# Reading the interface of a minibinder for acyl-homoserine-lactone synthase

The starting design is a 70-residue minibinder that lays an N-terminal loop and two helices against acyl-homoserine-lactone synthase from Pseudomonadota.

Target sequence: MQVITGPAEVLPNNLYAKVAGYRHQVFVEQLGWALHTENGMESDQFDRADTVYVVAQDDNGHISGCARLLPTSRPYLLGEIFPQLLNGLAPPCSPEVWELSRFAAVDLNGQAKMPGQFSSSGARKLLEESVACAVSHGAKRLITVSPIGVERLLSRSEYHAHRAGPPMIIGGHPIFACWIDLD

Starting binder: HPPPLSFAFPFVYFDPENDQWILDFEGLRQFLLDEASDEEVLEIAQEIMDFYRANGYTVRVKGGKAYIKK

A model of the two together, with the target as the first chain:
Amino acid sequence: MQVITGPAEVLPNNLYAKVAGYRHQVFVEQLGWALHTENGMESDQFDRADTVYVVAQDDNGHISGCARLLPTSRPYLLGEIFPQLLNGLAPPCSPEVWELSRFAAVDLNGQAKMPGQFSSSGARKLLEESVACAVSHGAKRLITVSPIGVERLLSRSEYHAHRAGPPMIIGGHPIFACWIDLD
Amino acid sequence: HPPPLSFAFPFVYFDPENDQWILDFEGLRQFLLDEASDEEVLEIAQEIMDFYRANGYTVRVKGGKAYIKK
Repeated sequence: MQVITGPAEVLPNNLYAKVAGYRHQVFVEQLGWALHTENGMESDQFDRADTVYVVAQDDNGHISGCARLLPTSRPYLLGEIFPQLLNGLAPPCSPEVWELSRFAAVDLNGQAKMPGQFSSSGARKLLEESVACAVSHGAKRLITVSPIGVERLLSRSEYHAHRAGPPMIIGGHPIFACWIDLD
Repeated sequence: HPPPLSFAFPFVYFDPENDQWILDFEGLRQFLLDEASDEEVLEIAQEIMDFYRANGYTVRVKGGKAYIKK
């Protein structure tokens, strides 16, 4: 697993388009999320010039994982789409707080027991690289919109995670705003 | 339906053929890095199922899966 990080314009060889295709395959085709797609690519209003991507590739150069980091000083997913998860608190807006989204470490080439299966070793490395990338941009905390159970994944990876608000059912999914302390 | 979540997670997904959500306990174990005990997997699965029930969903457990319907 090789990891490359940066804004889309820094990524080599049109790698962003490959990431958008991977997101379509994982989140739309395999997980059935109701997301906007165009020409087999998934992207939204938060895929901007200042968006930072974390891209994992296997030994053949195929995308094997991705993550997205957004500064909370600009619009981000939790603040714009899911503010109800903050239980009446204002969305964070700080150079030390970044949002993690579109995190996936899924083997699309069928080596997993079933399509869309989470790669445990890949996920651990991708999370480590995502955190290191966020820290390099000044982050001291991450915030996410995550399903119930993600806090256990994070604690098993030795990250301190806690709920920013109570979970809610949104679109049939039991989700909450999750803090991740990076120091 | 709301736009995208932060994490891909193989343990809860929509089954359009039967208009239901599925919680896959083995998928949850994989999400917990394959190191979780059966007890830990069941603890988290029970929390998710209880949360669905509290929100008006019916939950039926069979064969290592929960079938969840509004």

The binder's loop forms backbone hydrogen bonds with target Arg102 and Phe103. Its first helix meets target Phe118 and Leu153, while its second runs from target Arg152 and Arg156 to a nonpolar patch around Ile169. Every complex here is modeled, so structures and binding outcomes alike are predictions, not measurements.

Each variant is built from and compared with the reference, the best design so far, initially the starting binder.

## Glu43→Asp

Binder Glu43, in the second helix, forms a salt bridge with target Arg152. Does the Glu43→Asp variant gain or lose affinity compared with the reference?

Prediction: Neither; affinity is about conserved. The shorter acid still pairs with Arg152, and the reference stays.

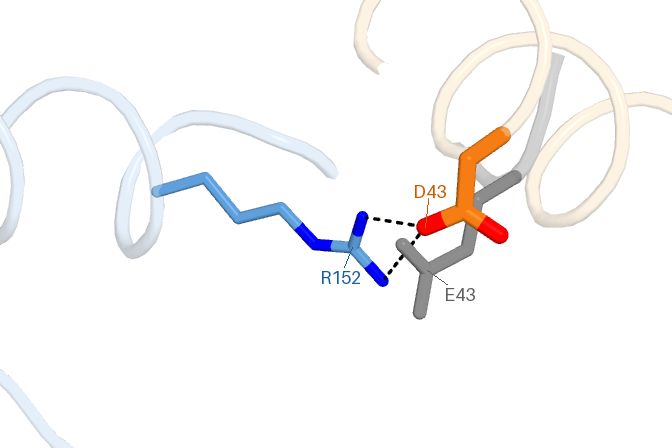
Glu43→Asp beside target Arg152, with the old side chain gray, the new one orange and the target blue. Here and below, any dashes link polar atoms that lie close in one sampled model; a bond that most other predictions lack is treated as absent in the text.

## Ser6→Thr

Binder Ser6, in the loop, touches target Ser101 and hydrogen-bonds to the backbones of Arg102 and Val145. Would Ser6→Thr help or hurt the interaction?

Prediction: Neither, really. Threonine keeps a hydroxyl and these contacts. Added hydrogen bonds to the backbones of target Leu100 and Phe103 bring no clear benefit, so serine stays.

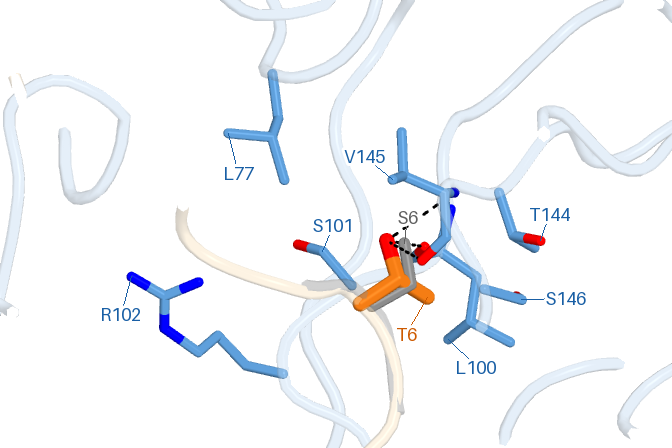
Ser6→Thr among target Leu100, Ser101, Arg102, Thr144 and Val145.

## Leu32→Ile

Binder Leu32, in the first helix, rests against target Arg152, Leu153 and Arg156. Is Leu32→Ile an upgrade?

Prediction: No, more of a sidegrade. Isoleucine instead touches target Leu154, and its backbone hydrogen-bonds to Arg124. One set of contacts may offset the other; leucine is retained.

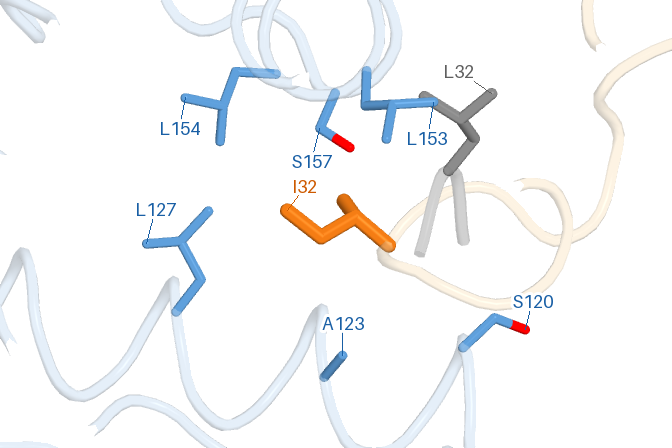
Leu32→Ile near target Ala123, Leu153 and Leu154, with the old binder superimposed on the new pose.

## Phe7→Ala

Binder Phe7, in the loop, sits among target Leu100, Phe103, Thr144 and Val150. Should we expect Phe7→Ala to boost binding?

Prediction: No, expect little change. Alanine reaches only Phe103, while binder Pro3 picks up target Phe82 and Ile170, perhaps compensating for the missing ring. The reference stands.

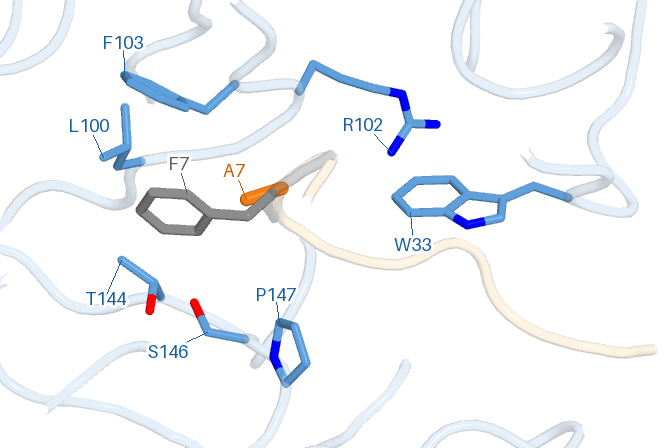
Phe7→Ala near target Leu100, Phe103 and Thr144.

## Phe7→Tyr

Tyrosine adds a hydroxyl to the same binder ring, whose neighbors include target Leu100 and Thr144. Would you call Phe7→Tyr a gain or a loss for binding?

Prediction: Seemingly neither; a wash. The ring keeps target Phe103 and Val150 but trades Leu100 and Thr144 for Ser146 and Pro147. The position appears tolerant, and phenylalanine stays.

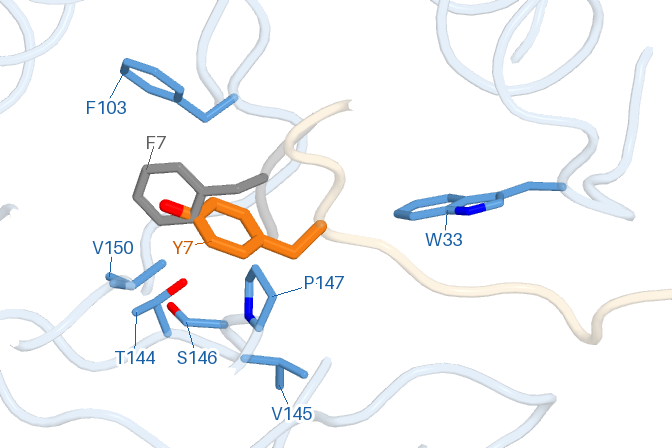
Phe7→Tyr among target Phe103, Ser146, Pro147 and Val150.

## Gln30→Leu

Binder Gln30, in the first helix, only grazes target Gln117, Phe118 and Ser120. Does the Gln30→Leu variant gain or lose affinity?

Prediction: Neither; affinity is roughly unchanged. Leucine also stays at the fringe, probably burying little surface. Binder Asp34 loses its hydrogen bond to target Ser120 without evident cost. The change is not kept.

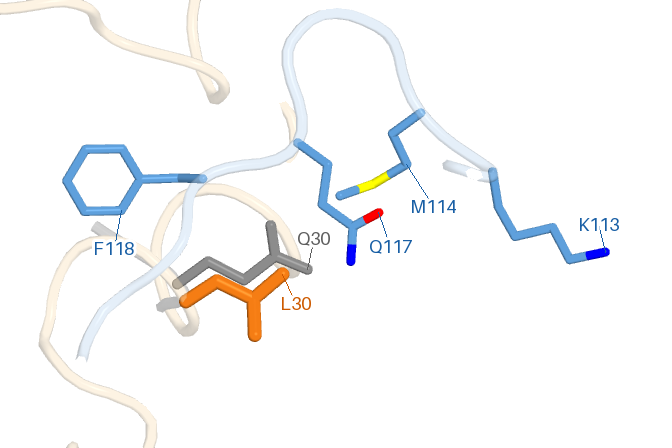
Gln30→Leu near target Met114, Gln117 and Phe118.

## Leu5→Ser

Binder Leu5, in the loop, lies against target Trp33, His173 and Ile175. Would Leu5→Ser help or hurt the interaction?

Prediction: Help, by a large margin, and this variant becomes the reference. Serine gives up those contacts and hydrogen-bonds to the backbone of target Val145. Binder Ala8 now reaches target Phe118, binder Trp21 meets target Gly171 and His173, and binder Glu47 no longer sits near the like charge of target Glu151.

A small polar side chain may satisfy the target's backbone while letting the binder settle more comfortably. More hydrophobic bulk does not always mean a better fit.

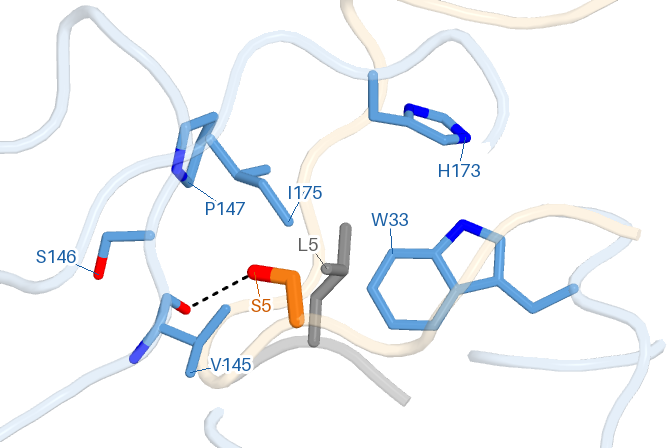
Leu5→Ser among target Trp33, Val145, His173 and Ile175.

## Phe31→Leu

In the new reference, binder Phe31 projects from the first helix onto target Phe118, Val150 and Leu153. Is Phe31→Leu an upgrade?

Prediction: No, a downgrade. Leucine touches target Gly149 and Leu153 but misses Phe118 and Val150, and binder Ser5 loses its hydrogen bond to target Val145. The larger ring probably fills this nonpolar patch better, so it stays.

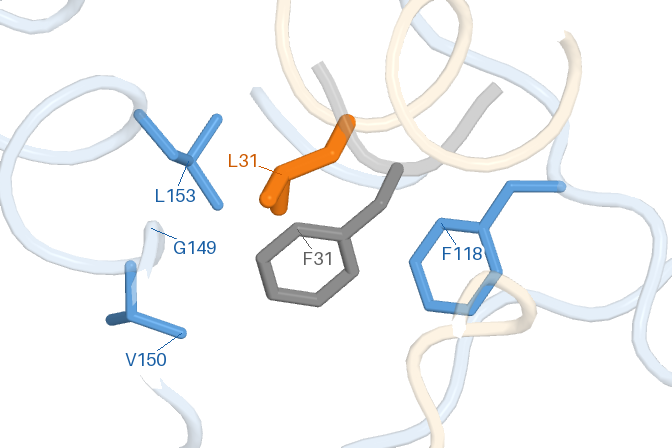
Phe31→Leu among target Phe118, Gly149, Val150 and Leu153.

## Phe51→Leu

Binder Phe51, in the second helix, covers target Ile148, Pro167, Met168, Ile169 and Pro174. Should we expect Phe51→Leu to boost binding?

Prediction: Yes, a boost is likely. Leucine keeps all those partners except Ile148. Binder Ile44 gains target Ile148 and Gly149, and binder Ile48 gains target Pro174, suggesting that the smaller side chain lets the helix sit closer. This variant, carrying Ser5 and Leu51, becomes the reference.

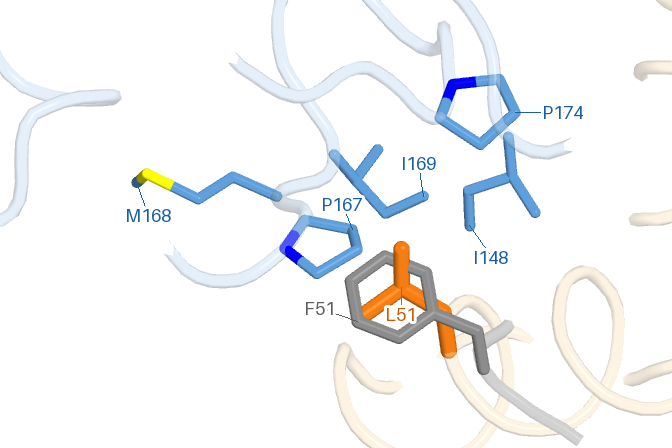
Phe51→Leu beside target Ile148, Pro167, Met168, Ile169 and Pro174.

## Pro10→Leu

Binder Pro10, in the loop, now touches target Gly116. In your view, is Pro10→Leu a gain or a loss for binding?

Prediction: Seemingly a wash. Leucine reaches target Leu31 instead, while binder Ser6 loses its packing against target Thr144 and Val145. The effects may cancel, and proline remains.

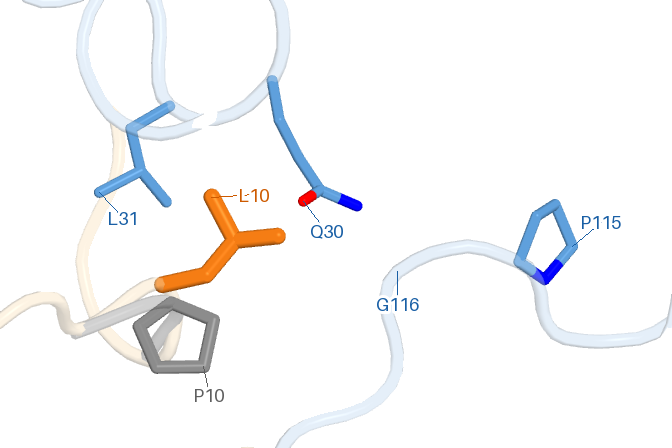
Pro10→Leu near target Leu31, Pro115 and Gly116.

## Glu40→Asp

Binder Glu40, in the second helix, forms salt bridges with target Arg152 and Arg156. Does the Glu40→Asp variant gain or lose affinity?

Prediction: Neither; affinity holds about level. The shorter acid pairs only with Arg152, which suggests that its bridge to Arg156 is dispensable. The reference is unchanged.

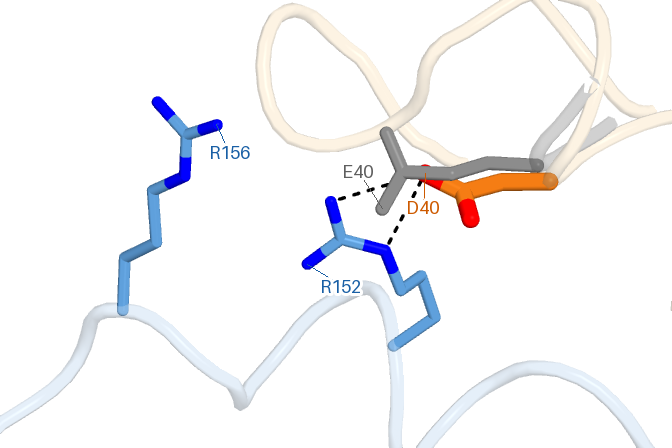
Glu40→Asp beside target Arg152 and Arg156.

## Pro3→Gln

Binder Pro3, near the start of the loop, nestles among target Trp33, Leu35, Leu77 and Arg102. Would Pro3→Gln help or hurt the interaction?

Prediction: Hurt. Glutamine touches target Phe82 instead, binder Pro2 leaves target Ile81 and Phe82, and binder Ser5 loses its bond to target Val145. Proline's rigid, nonpolar ring probably both suits this site and positions its neighbors. It is retained.

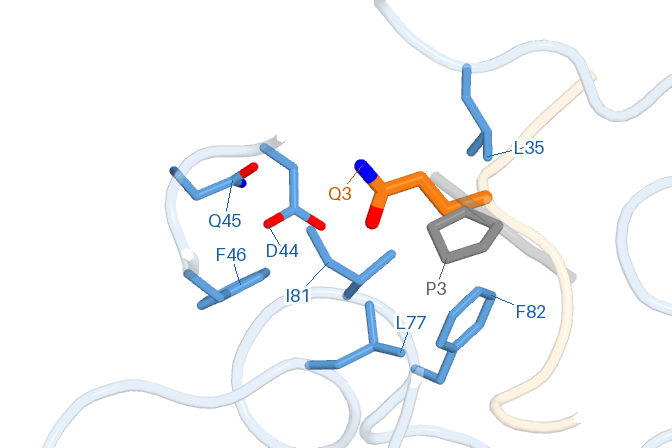
Pro3→Gln near target Leu35, Leu77, Ile81 and Phe82.

## Glu43→Trp

Binder Glu43 still pairs with target Arg152, and tryptophan replaces that charge with a large aromatic group. Is Glu43→Trp an upgrade?

Prediction: No, a sidegrade. Tryptophan finds no lasting contact with the target. Since keeping the salt bridge with aspartate and removing it here give similar results, it probably contributes little. Glutamate stays.

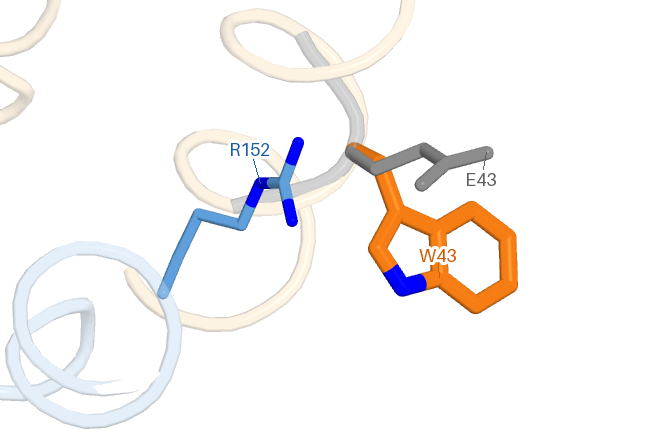
Glu43→Trp near target Arg152.

## Phe9→Trp

Binder Phe9, in the loop, lies among target Trp33, Pro147 and His173. Should we expect Phe9→Trp to boost binding?

Prediction: No, expect a decline. Tryptophan leaves those partners for target Phe118. Binder Pro2 also loses target Ile81 and Phe82, and binder Pro3 loses target Leu35. The larger ring may not fit the original site, unsettling the loop. The reference keeps phenylalanine.

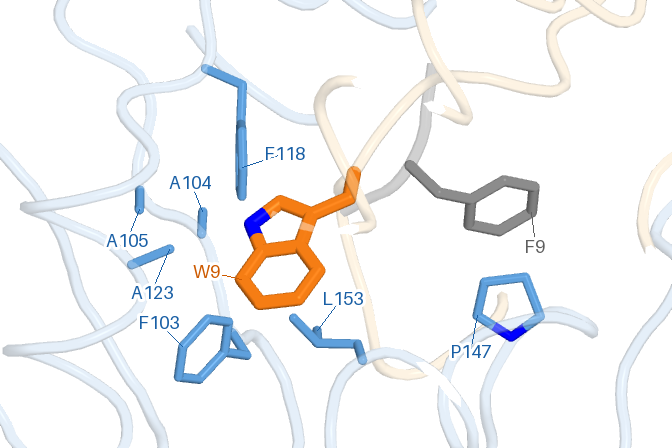
Phe9→Trp near target Phe103, Phe118 and Pro147.

## Glu26→Lys

Binder Glu26, in the first helix, merely brushes target Met114. Would you judge the charge reversal Glu26→Lys a gain or a loss for binding?

Prediction: Seemingly neither. Lysine has no consistent partner on the target, which likely explains why the charge matters so little. The change is set aside.

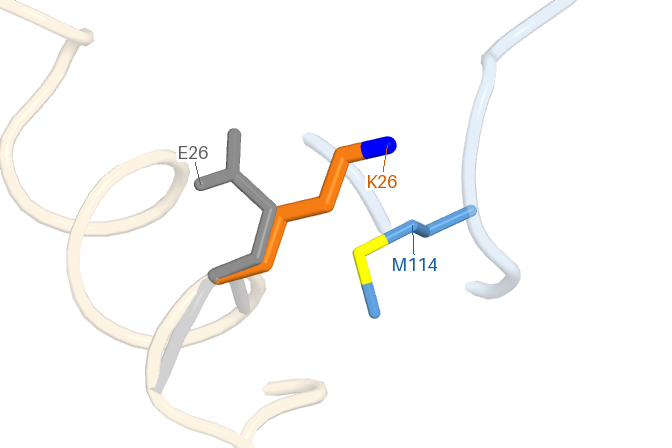
Glu26→Lys near target Met114.

## Glu26→Leu

Leucine puts a nonpolar side chain at the same binder position, just within reach of target Met114. Does the Glu26→Leu variant gain or lose affinity?

Prediction: Neither; affinity is about the same. Leucine does not settle against the target either, so the position appears peripheral. The reference stands.

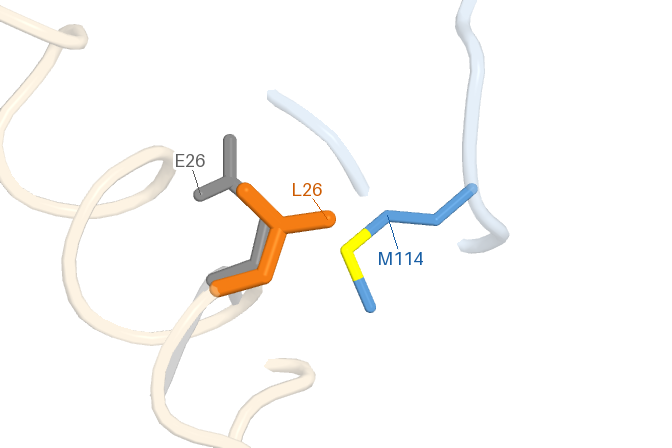
Glu26→Leu near target Met114.

## Leu5→Ser + Phe51→Leu

The best design overall carries Leu5→Ser + Phe51→Leu. It is predicted to bind far better than the start, and its interface is modeled with confidence.

Final binder: HPPPSSFAFPFVYFDPENDQWILDFEGLRQFLLDEASDEEVLEIAQEIMDLYRANGYTVRVKGGKAYIKK

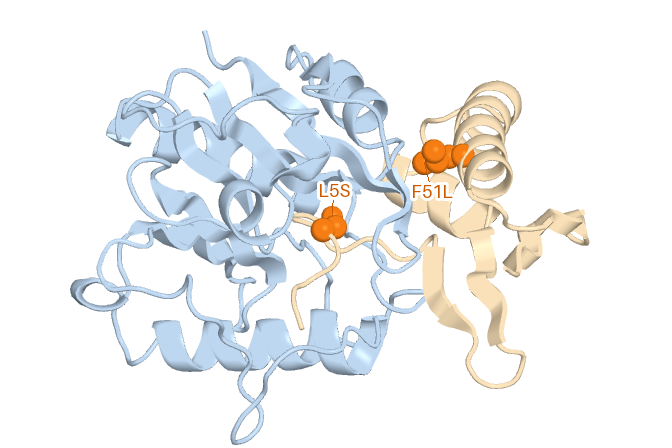
The final complex, with the target pale blue, the binder pale orange and the side chains from Leu5→Ser + Phe51→Leu as orange spheres.

## What this target wants from a binder

The predictions favor a closely fitted loop that hydrogen-bonds to the target's backbone. Binder Ser5 and Ser6 engage target Val145, while the backbones of binder Ser6 and Ala8 pair with target Arg102 and Phe103. Small, polar serine is strongly preferred to leucine at binder position 5, and position 6 accepts serine or threonine. On either side, the models favor rigid proline at position 3 and a phenylalanine-sized ring at position 9, both against target Trp33.

Along the binder's helices, the predictions favor nonpolar side chains sized to each site: aromatic Phe31 against target Phe118, Val150 and Leu153, but the smaller Leu51 against target Ile169 and Pro174. Binder acids face the target's arginines, though shortening Glu40 or replacing Glu43 has little predicted effect. Binder positions 7, 10, 26, 30 and 32 also tolerate the changes tried.

The predictions argue against glutamine at binder position 3, leucine at 5 or 31, tryptophan at 9 and phenylalanine at 51.